Engineer: What surface does the nanobody cover on this DUF7673 family protein from Gammaproteobacteria?

Target: ADPIEQDDTQWQRTRAAREAAGLPALVRLFEVAQTHGGQAATVRRFLLGLYNGHAWPMNLNDLRGLDGSTQADVLAVLAMDMSPRREIHHYVAGAEALLRTWGQRRTKKR

Starting nanobody: DVQLQASGGGSVQAGGSLRLSCVASQNLPENALMGWYRQVPGSQRERVALILGDVTDYAGSVEGRFTISRDNAKNSIYLQMNNLKPEDSAVYYCRAQLDREYWGQGTQVTVSS

Analyst: Mainly a helical face bearing Leu23, Pro24, Val27, Arg28 and Glu31, plus a loop around Val92 and Ala93. Numbering runs sequentially along each chain, not by an antibody scheme. All structures and substitution effects here are computed, not measured.

Engineer: I'm tempted to drop the binder substitution Val55→Asp from the panel. Would I miss a better binder?

Analyst: No, predicted binding declines sharply. Val55 in CDR2 rests against target Leu23 and Pro24, and the variant has no reliable pose. A charge probably suits that greasy patch poorly.

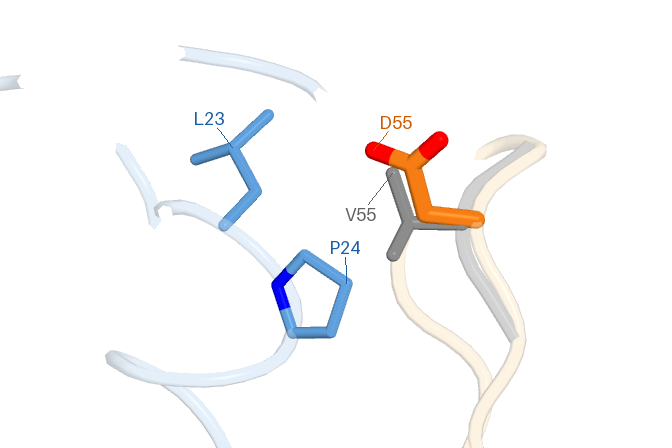
Val55→Asp overlaid on the earlier pose near target Leu23 and Pro24, with the old side chain gray, the new orange and target residues blue. These views use one predicted model apiece and draw its polar contacts as dashes; the description keeps to bonds found in a majority of the models.

Engineer: Is Val55→Ala likely to be harmful?

Analyst: Yes, likely very harmful, with no settled pose. Alanine adds no charge, so losing valine's nonpolar bulk against target Leu23 and Pro24 seems damaging enough.

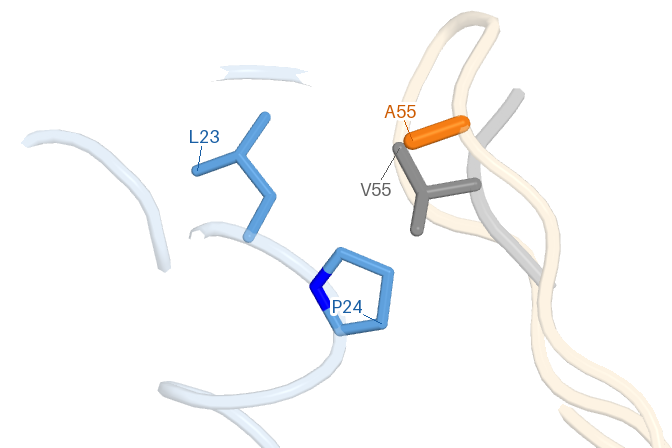
Val55→Ala beside target Leu23 and Pro24.

Engineer: Would Leu33→Lys/Arg95→Lys hurt the binder's grip?

Analyst: Yes, the predicted grip is far weaker and the placement uncertain. Leu33 in CDR1 grazes target Val27 and Val92, while Arg95 in CDR3 grazes target Gln34. A charge beside the valines may be costly, but either substitution could be responsible.

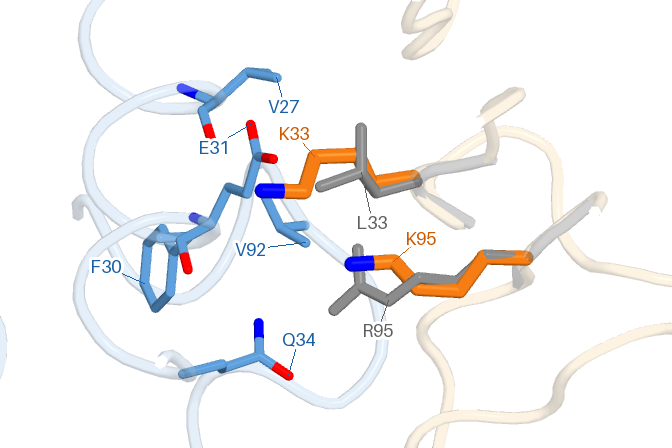
Leu33→Lys/Arg95→Lys overlaid on the earlier pose near target Val27, Gln34 and Val92.

Engineer: Would skipping Arg95→Thr/Asp99→His cost me a better binder?

Analyst: No, expected binding falls, and no dependable pose emerges. These CDR3 residues only brush target Gln34 and Gly94, respectively, so their contacts don't explain the loss.

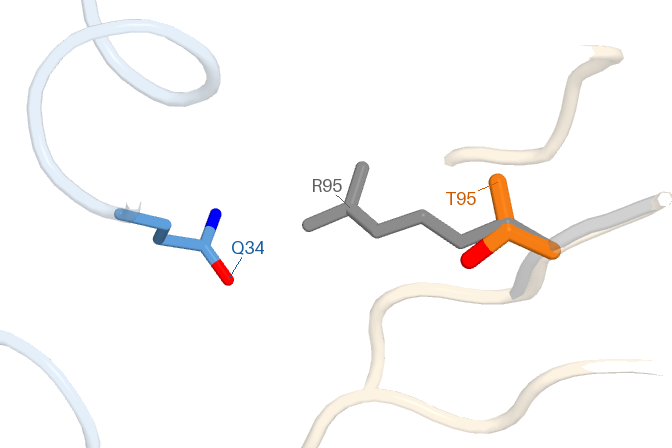
Arg95→Thr overlaid on the earlier pose near target Gln34.

Engineer: Is Leu33→Tyr/Asp57→Tyr likely to harm binding?

Analyst: No, likely neutral. Tyr33 lies against target Val27, Glu31 and Val92, hydrogen-bonding to Glu31. In CDR2, Tyr57 contacts target Pro24 and Arg28 but gives up aspartate's salt bridge to Arg28. Binder Arg95 gains target Glu31, while binder Leu52 loses target Val27. Gains and losses may cancel, and the starting design remains the baseline.

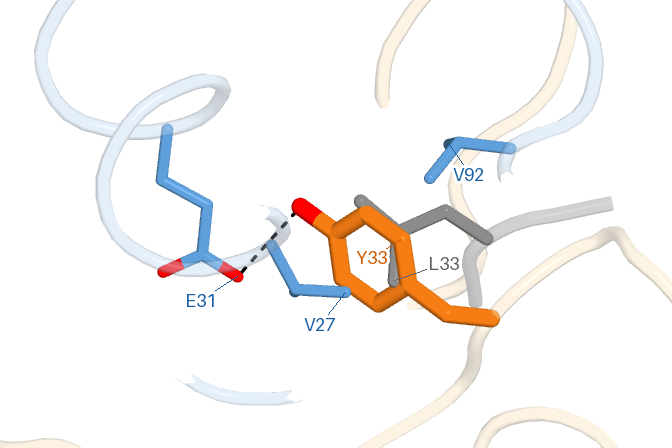
Leu33→Tyr with target Val27, Glu31 and Val92.

Engineer: Would Leu33→Ile/Asp57→Gly loosen the hold?

Analyst: Yes, greatly, in a prediction that leaves the pose unresolved. Isoleucine reshapes a marginal contact with the target's valines, while glycine removes the bridge to target Arg28 and may make CDR2 floppier. Their effects can't be separated.

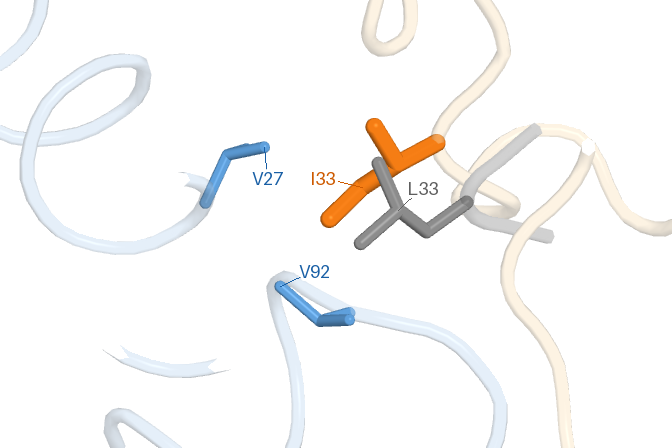
Leu33→Ile near target Val27 and Val92.

Engineer: Can I leave out Leu50→Ile/Gln97→Tyr?

Analyst: Yes, modelled binding declines, without a trustworthy pose. Leu50 in CDR2 sits against target Val27, and Gln97 in CDR3 skims target Gln34 and Ala93. Either altered branching or the bulky ring might fit poorly.

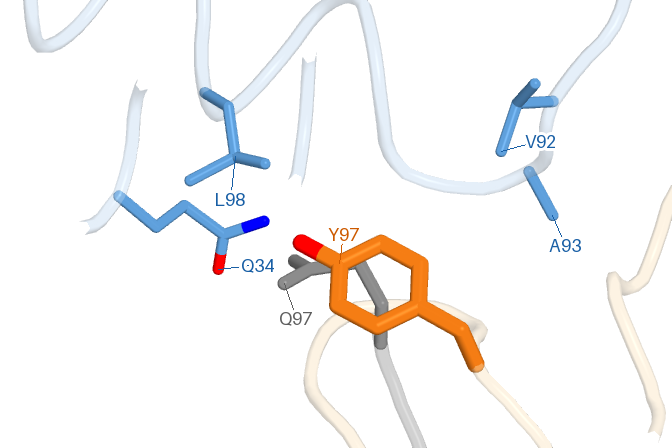
Gln97→Tyr near target Gln34, Val92 and Ala93.

Engineer: Should I expect harm from Pro29→Tyr/Asn31→Glu in CDR1?

Analyst: Yes, predicted binding drops and the docking is uncertain. Pro29 has no lasting contact, whereas Asn31 touches target Ala93 and shares a backbone hydrogen bond with it. Glutamate could keep such a bond, so a changed loop shape is one possible cause.

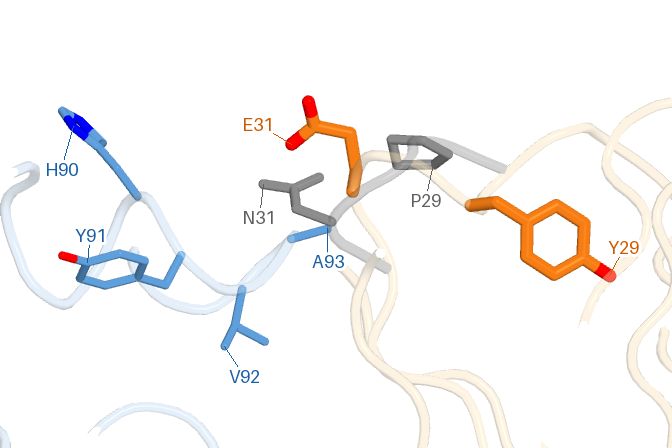
Pro29→Tyr/Asn31→Glu overlaid on the earlier pose near target Tyr91, Val92 and Ala93.

Engineer: Would Leu33→Val hurt the grip?

Analyst: No, it is predicted to improve it, and becomes the baseline. Where leucine only grazed the target's valines, Val33 nestles against target Phe30 and Glu31. Binder Arg95 also reaches target Glu31, and binder Gln97 hydrogen-bonds to the backbone of target Gln34. The binder appears to seat better along the helix.

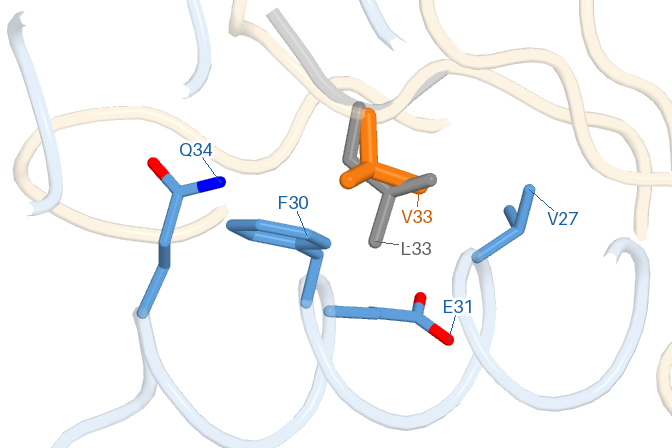
Leu33→Val, with the old binder overlaid on the new pose, near target Val27, Phe30, Glu31 and Gln34.

Engineer: If I drop Leu52→Phe, do I miss a better binder?

Analyst: No, predicted binding is about the same, so the baseline keeps Leu52. The ring retains this CDR2 position's contacts with target Val27, Phe30 and Val92 and adds target Ala95. Binder Val55, Gln97 and Asp99 gain contacts too, without a clear benefit. This nonpolar patch apparently accepts either side chain.

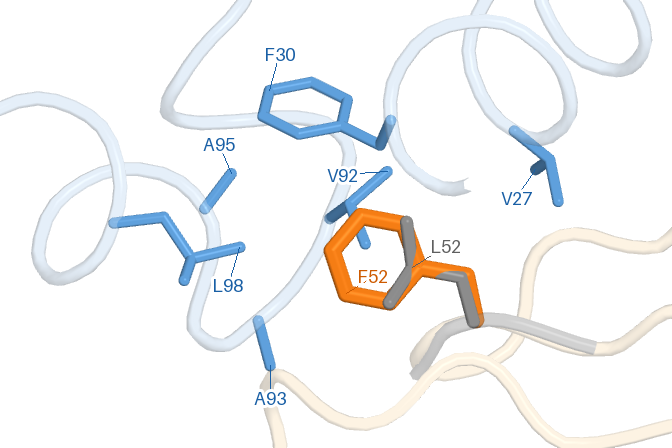
Leu52→Phe among target Val27, Phe30, Val92 and Ala95.

Engineer: Is Val33→Asn likely to be harmful?

Analyst: Yes, likely severely so. Asn33 trades target Phe30 and Glu31 for Val27 as the pose shifts. Binder Asn31 gains contact with target Val92 and Ala93, but binder Leu50 loses target Glu31 and binder Leu52 loses target Phe30. A polar amide seems a poor partner for that ring.

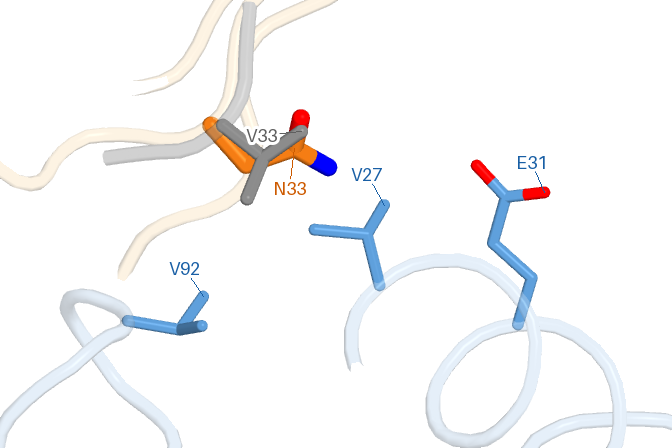
Val33→Asn, with the old binder overlaid on the new pose, near target Val27, Glu31 and Val92.

Engineer: Would Asp57→Ala weaken the hold?

Analyst: No, predicted binding holds steady, and the baseline keeps Asp57. Aspartate touches target Pro24, Val27 and Arg28, forming a salt bridge with the last, while alanine retains only Pro24. New contacts may compensate: framework Arg47 bridges to target Glu31, and binder Val55 meets target Val92. The Arg28 bridge looks dispensable here.

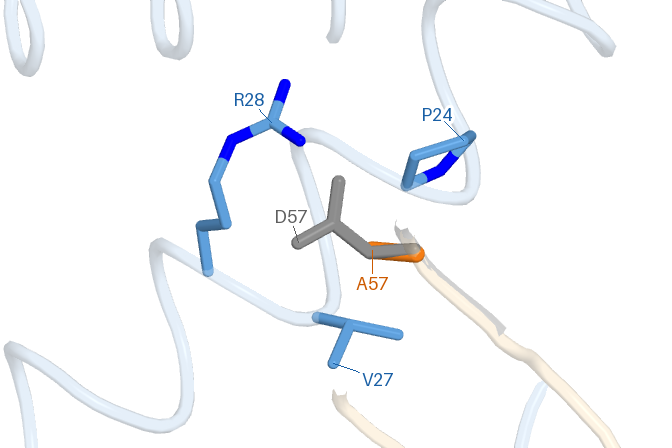
Asp57→Ala beside target Pro24, Val27 and Arg28.

Engineer: I'm tempted to cut Gln97→Ile/Arg100→Gly. Would I miss anything?

Analyst: Yes, it is predicted to bind better, and both substitutions join the baseline. Ile97 gives up the hydrogen bond to target Gln34's backbone but lies against target Glu31 and Gln34, plausibly using their side-chain carbons. Gly100 in CDR3 brushes target Gln34 and His36, where arginine had no stable partner. Binder Arg95 loses its packing against target Glu31. Neither substitution can take sole credit.

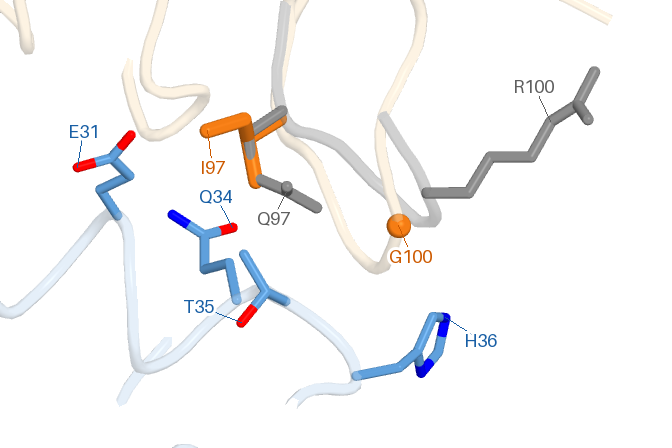
Gln97→Ile/Arg100→Gly near target Glu31, Gln34, Thr35 and His36.

Engineer: Is Val33→Leu/Leu52→Phe likely to do harm?

Analyst: No, it is likely beneficial, and both are carried forward. Leu33 keeps target Phe30 and Glu31, and Phe52 keeps target Val27, Phe30 and Val92. Binder Arg47 and Val55 gain target Arg28 and Val92, respectively, though binder Asn31 loses hydrogen bonds and binder Ile97 loses target Glu31. The larger pair may fill the space around Phe30 better. Since Phe52 alone was neutral and valine previously beat leucine, context seems to matter.

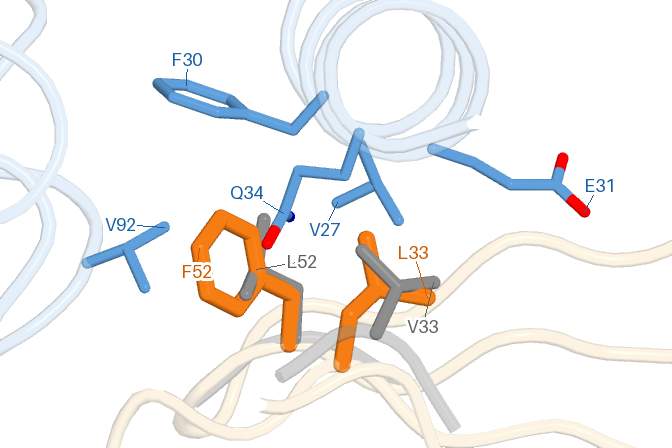
Val33→Leu/Leu52→Phe with target Val27, Phe30, Glu31 and Val92.

Engineer: Would Val55→Tyr hurt the grip?

Analyst: Yes, predicted binding falls steeply, with no convincing pose. Val55 now fits among target Leu23, Val27 and Val92, where tyrosine is probably too large. Together with the aspartate and alanine rounds, this suggests a need for both moderate size and nonpolar character.

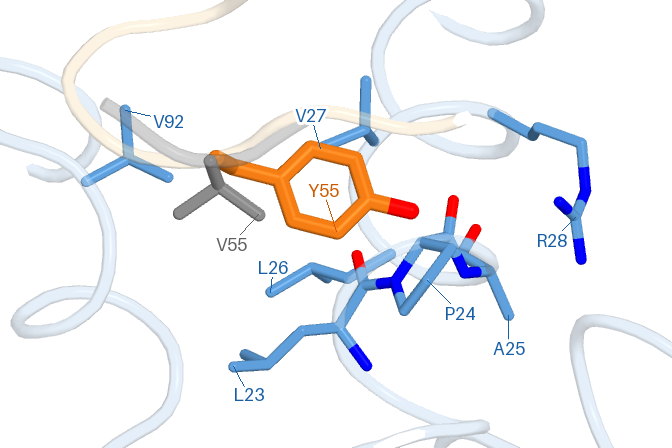
Val55→Tyr overlaid on the earlier pose near target Leu23, Pro24, Val27 and Val92.

Engineer: Would omitting Phe52→Leu/Ile97→Asn lose me a better binder?

Analyst: No, expected binding is much weaker and the placement unreliable. The pair shrinks the side chain against target Val27, Phe30 and Val92 and puts a short amide by target Gln34. Leu52 served earlier baselines, so suspicion may fall on Asn97, but it isn't isolated.

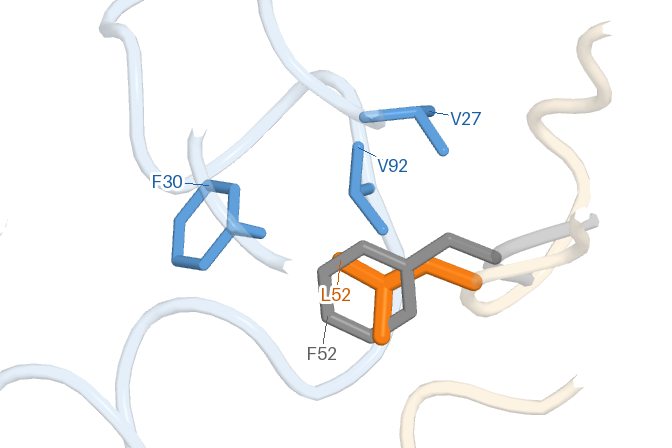
Phe52→Leu beside target Val27, Phe30 and Val92.

Engineer: Is Asp57→Tyr/Arg95→Ser likely to be harmful?

Analyst: Yes, likely very harmful, with no firm pose. It removes the salt bridges from binder Asp57 to target Arg28 and from binder Arg95 to target Glu31. Earlier tolerance of alanine and tyrosine at 57 points toward Arg95, although losing both bridges could be what matters.

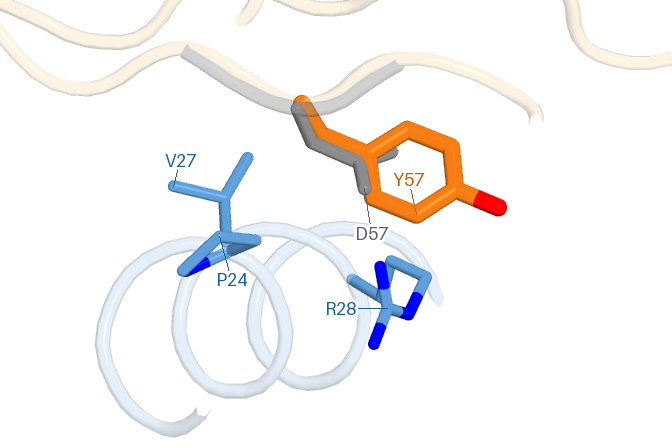
Asp57→Tyr overlaid on the earlier pose near target Pro24, Val27 and Arg28.

Engineer: Would Leu33→Thr/Ile97→Pro loosen the hold?

Analyst: Yes, markedly, according to the prediction. Thr33 keeps target Glu31 and hydrogen-bonds to target Gln34, but loses Phe30. Pro97 only skims target Gln34, which isoleucine lay against, and may distort CDR3. Binder Phe52 gains target Gly94, but the new contacts apparently cannot replace the lost packing.

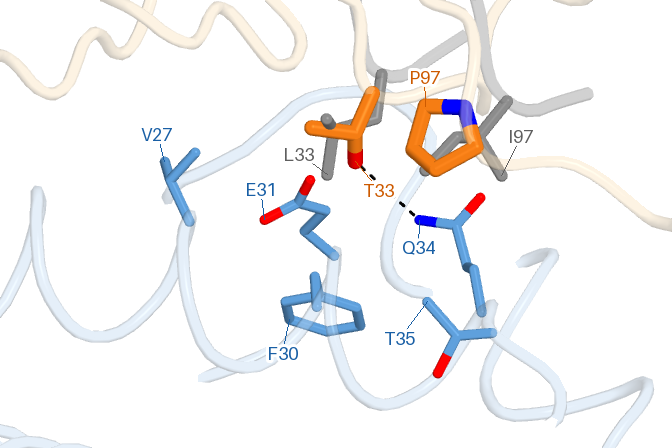
Leu33→Thr/Ile97→Pro near target Phe30, Glu31 and Gln34.

Engineer: Which design comes out best overall?

Analyst: The baseline from the Val33→Leu/Leu52→Phe round, which has a confidently modelled interface and far better predicted binding than the start. Its net substitutions are Leu52→Phe/Gln97→Ile/Arg100→Gly.

Final nanobody: DVQLQASGGGSVQAGGSLRLSCVASQNLPENALMGWYRQVPGSQRERVALIFGDVTDYAGSVEGRFTISRDNAKNSIYLQMNNLKPEDSAVYYCRAILDGEYWGQGTQVTVSS

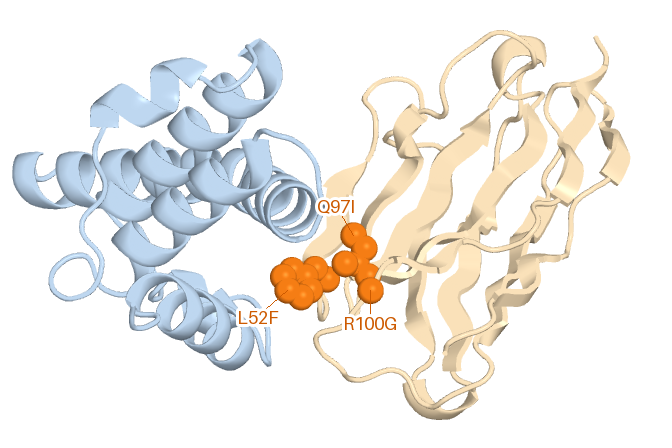
The final complex, with the target pale blue, the binder pale orange and side chains that differ from the start as orange spheres.

Engineer: So what does this target want from a binder?

Analyst: The predictions favor a nonpolar core over target Leu23, Val27, Phe30 and Val92. On the binder, that means valine at 55, leucine at 50, and leucine or valine at 33, with Leu33 and Phe52 together in the best design. They also favor Ile97 against target Gln34, paired with Gly100.

Target Glu31 takes a salt bridge from binder Arg95 and a hydrogen bond from framework Tyr37. Keeping Arg95 looks prudent, though it was only ever replaced alongside another substitution. Binder Asp57 complements target Arg28 but appears more negotiable.

The predictions argue against shrinking, enlarging or charging binder position 55, and against asparagine at 33. More tentatively, because these came in pairs, they disfavor lysine or threonine at 33 and asparagine or proline at 97.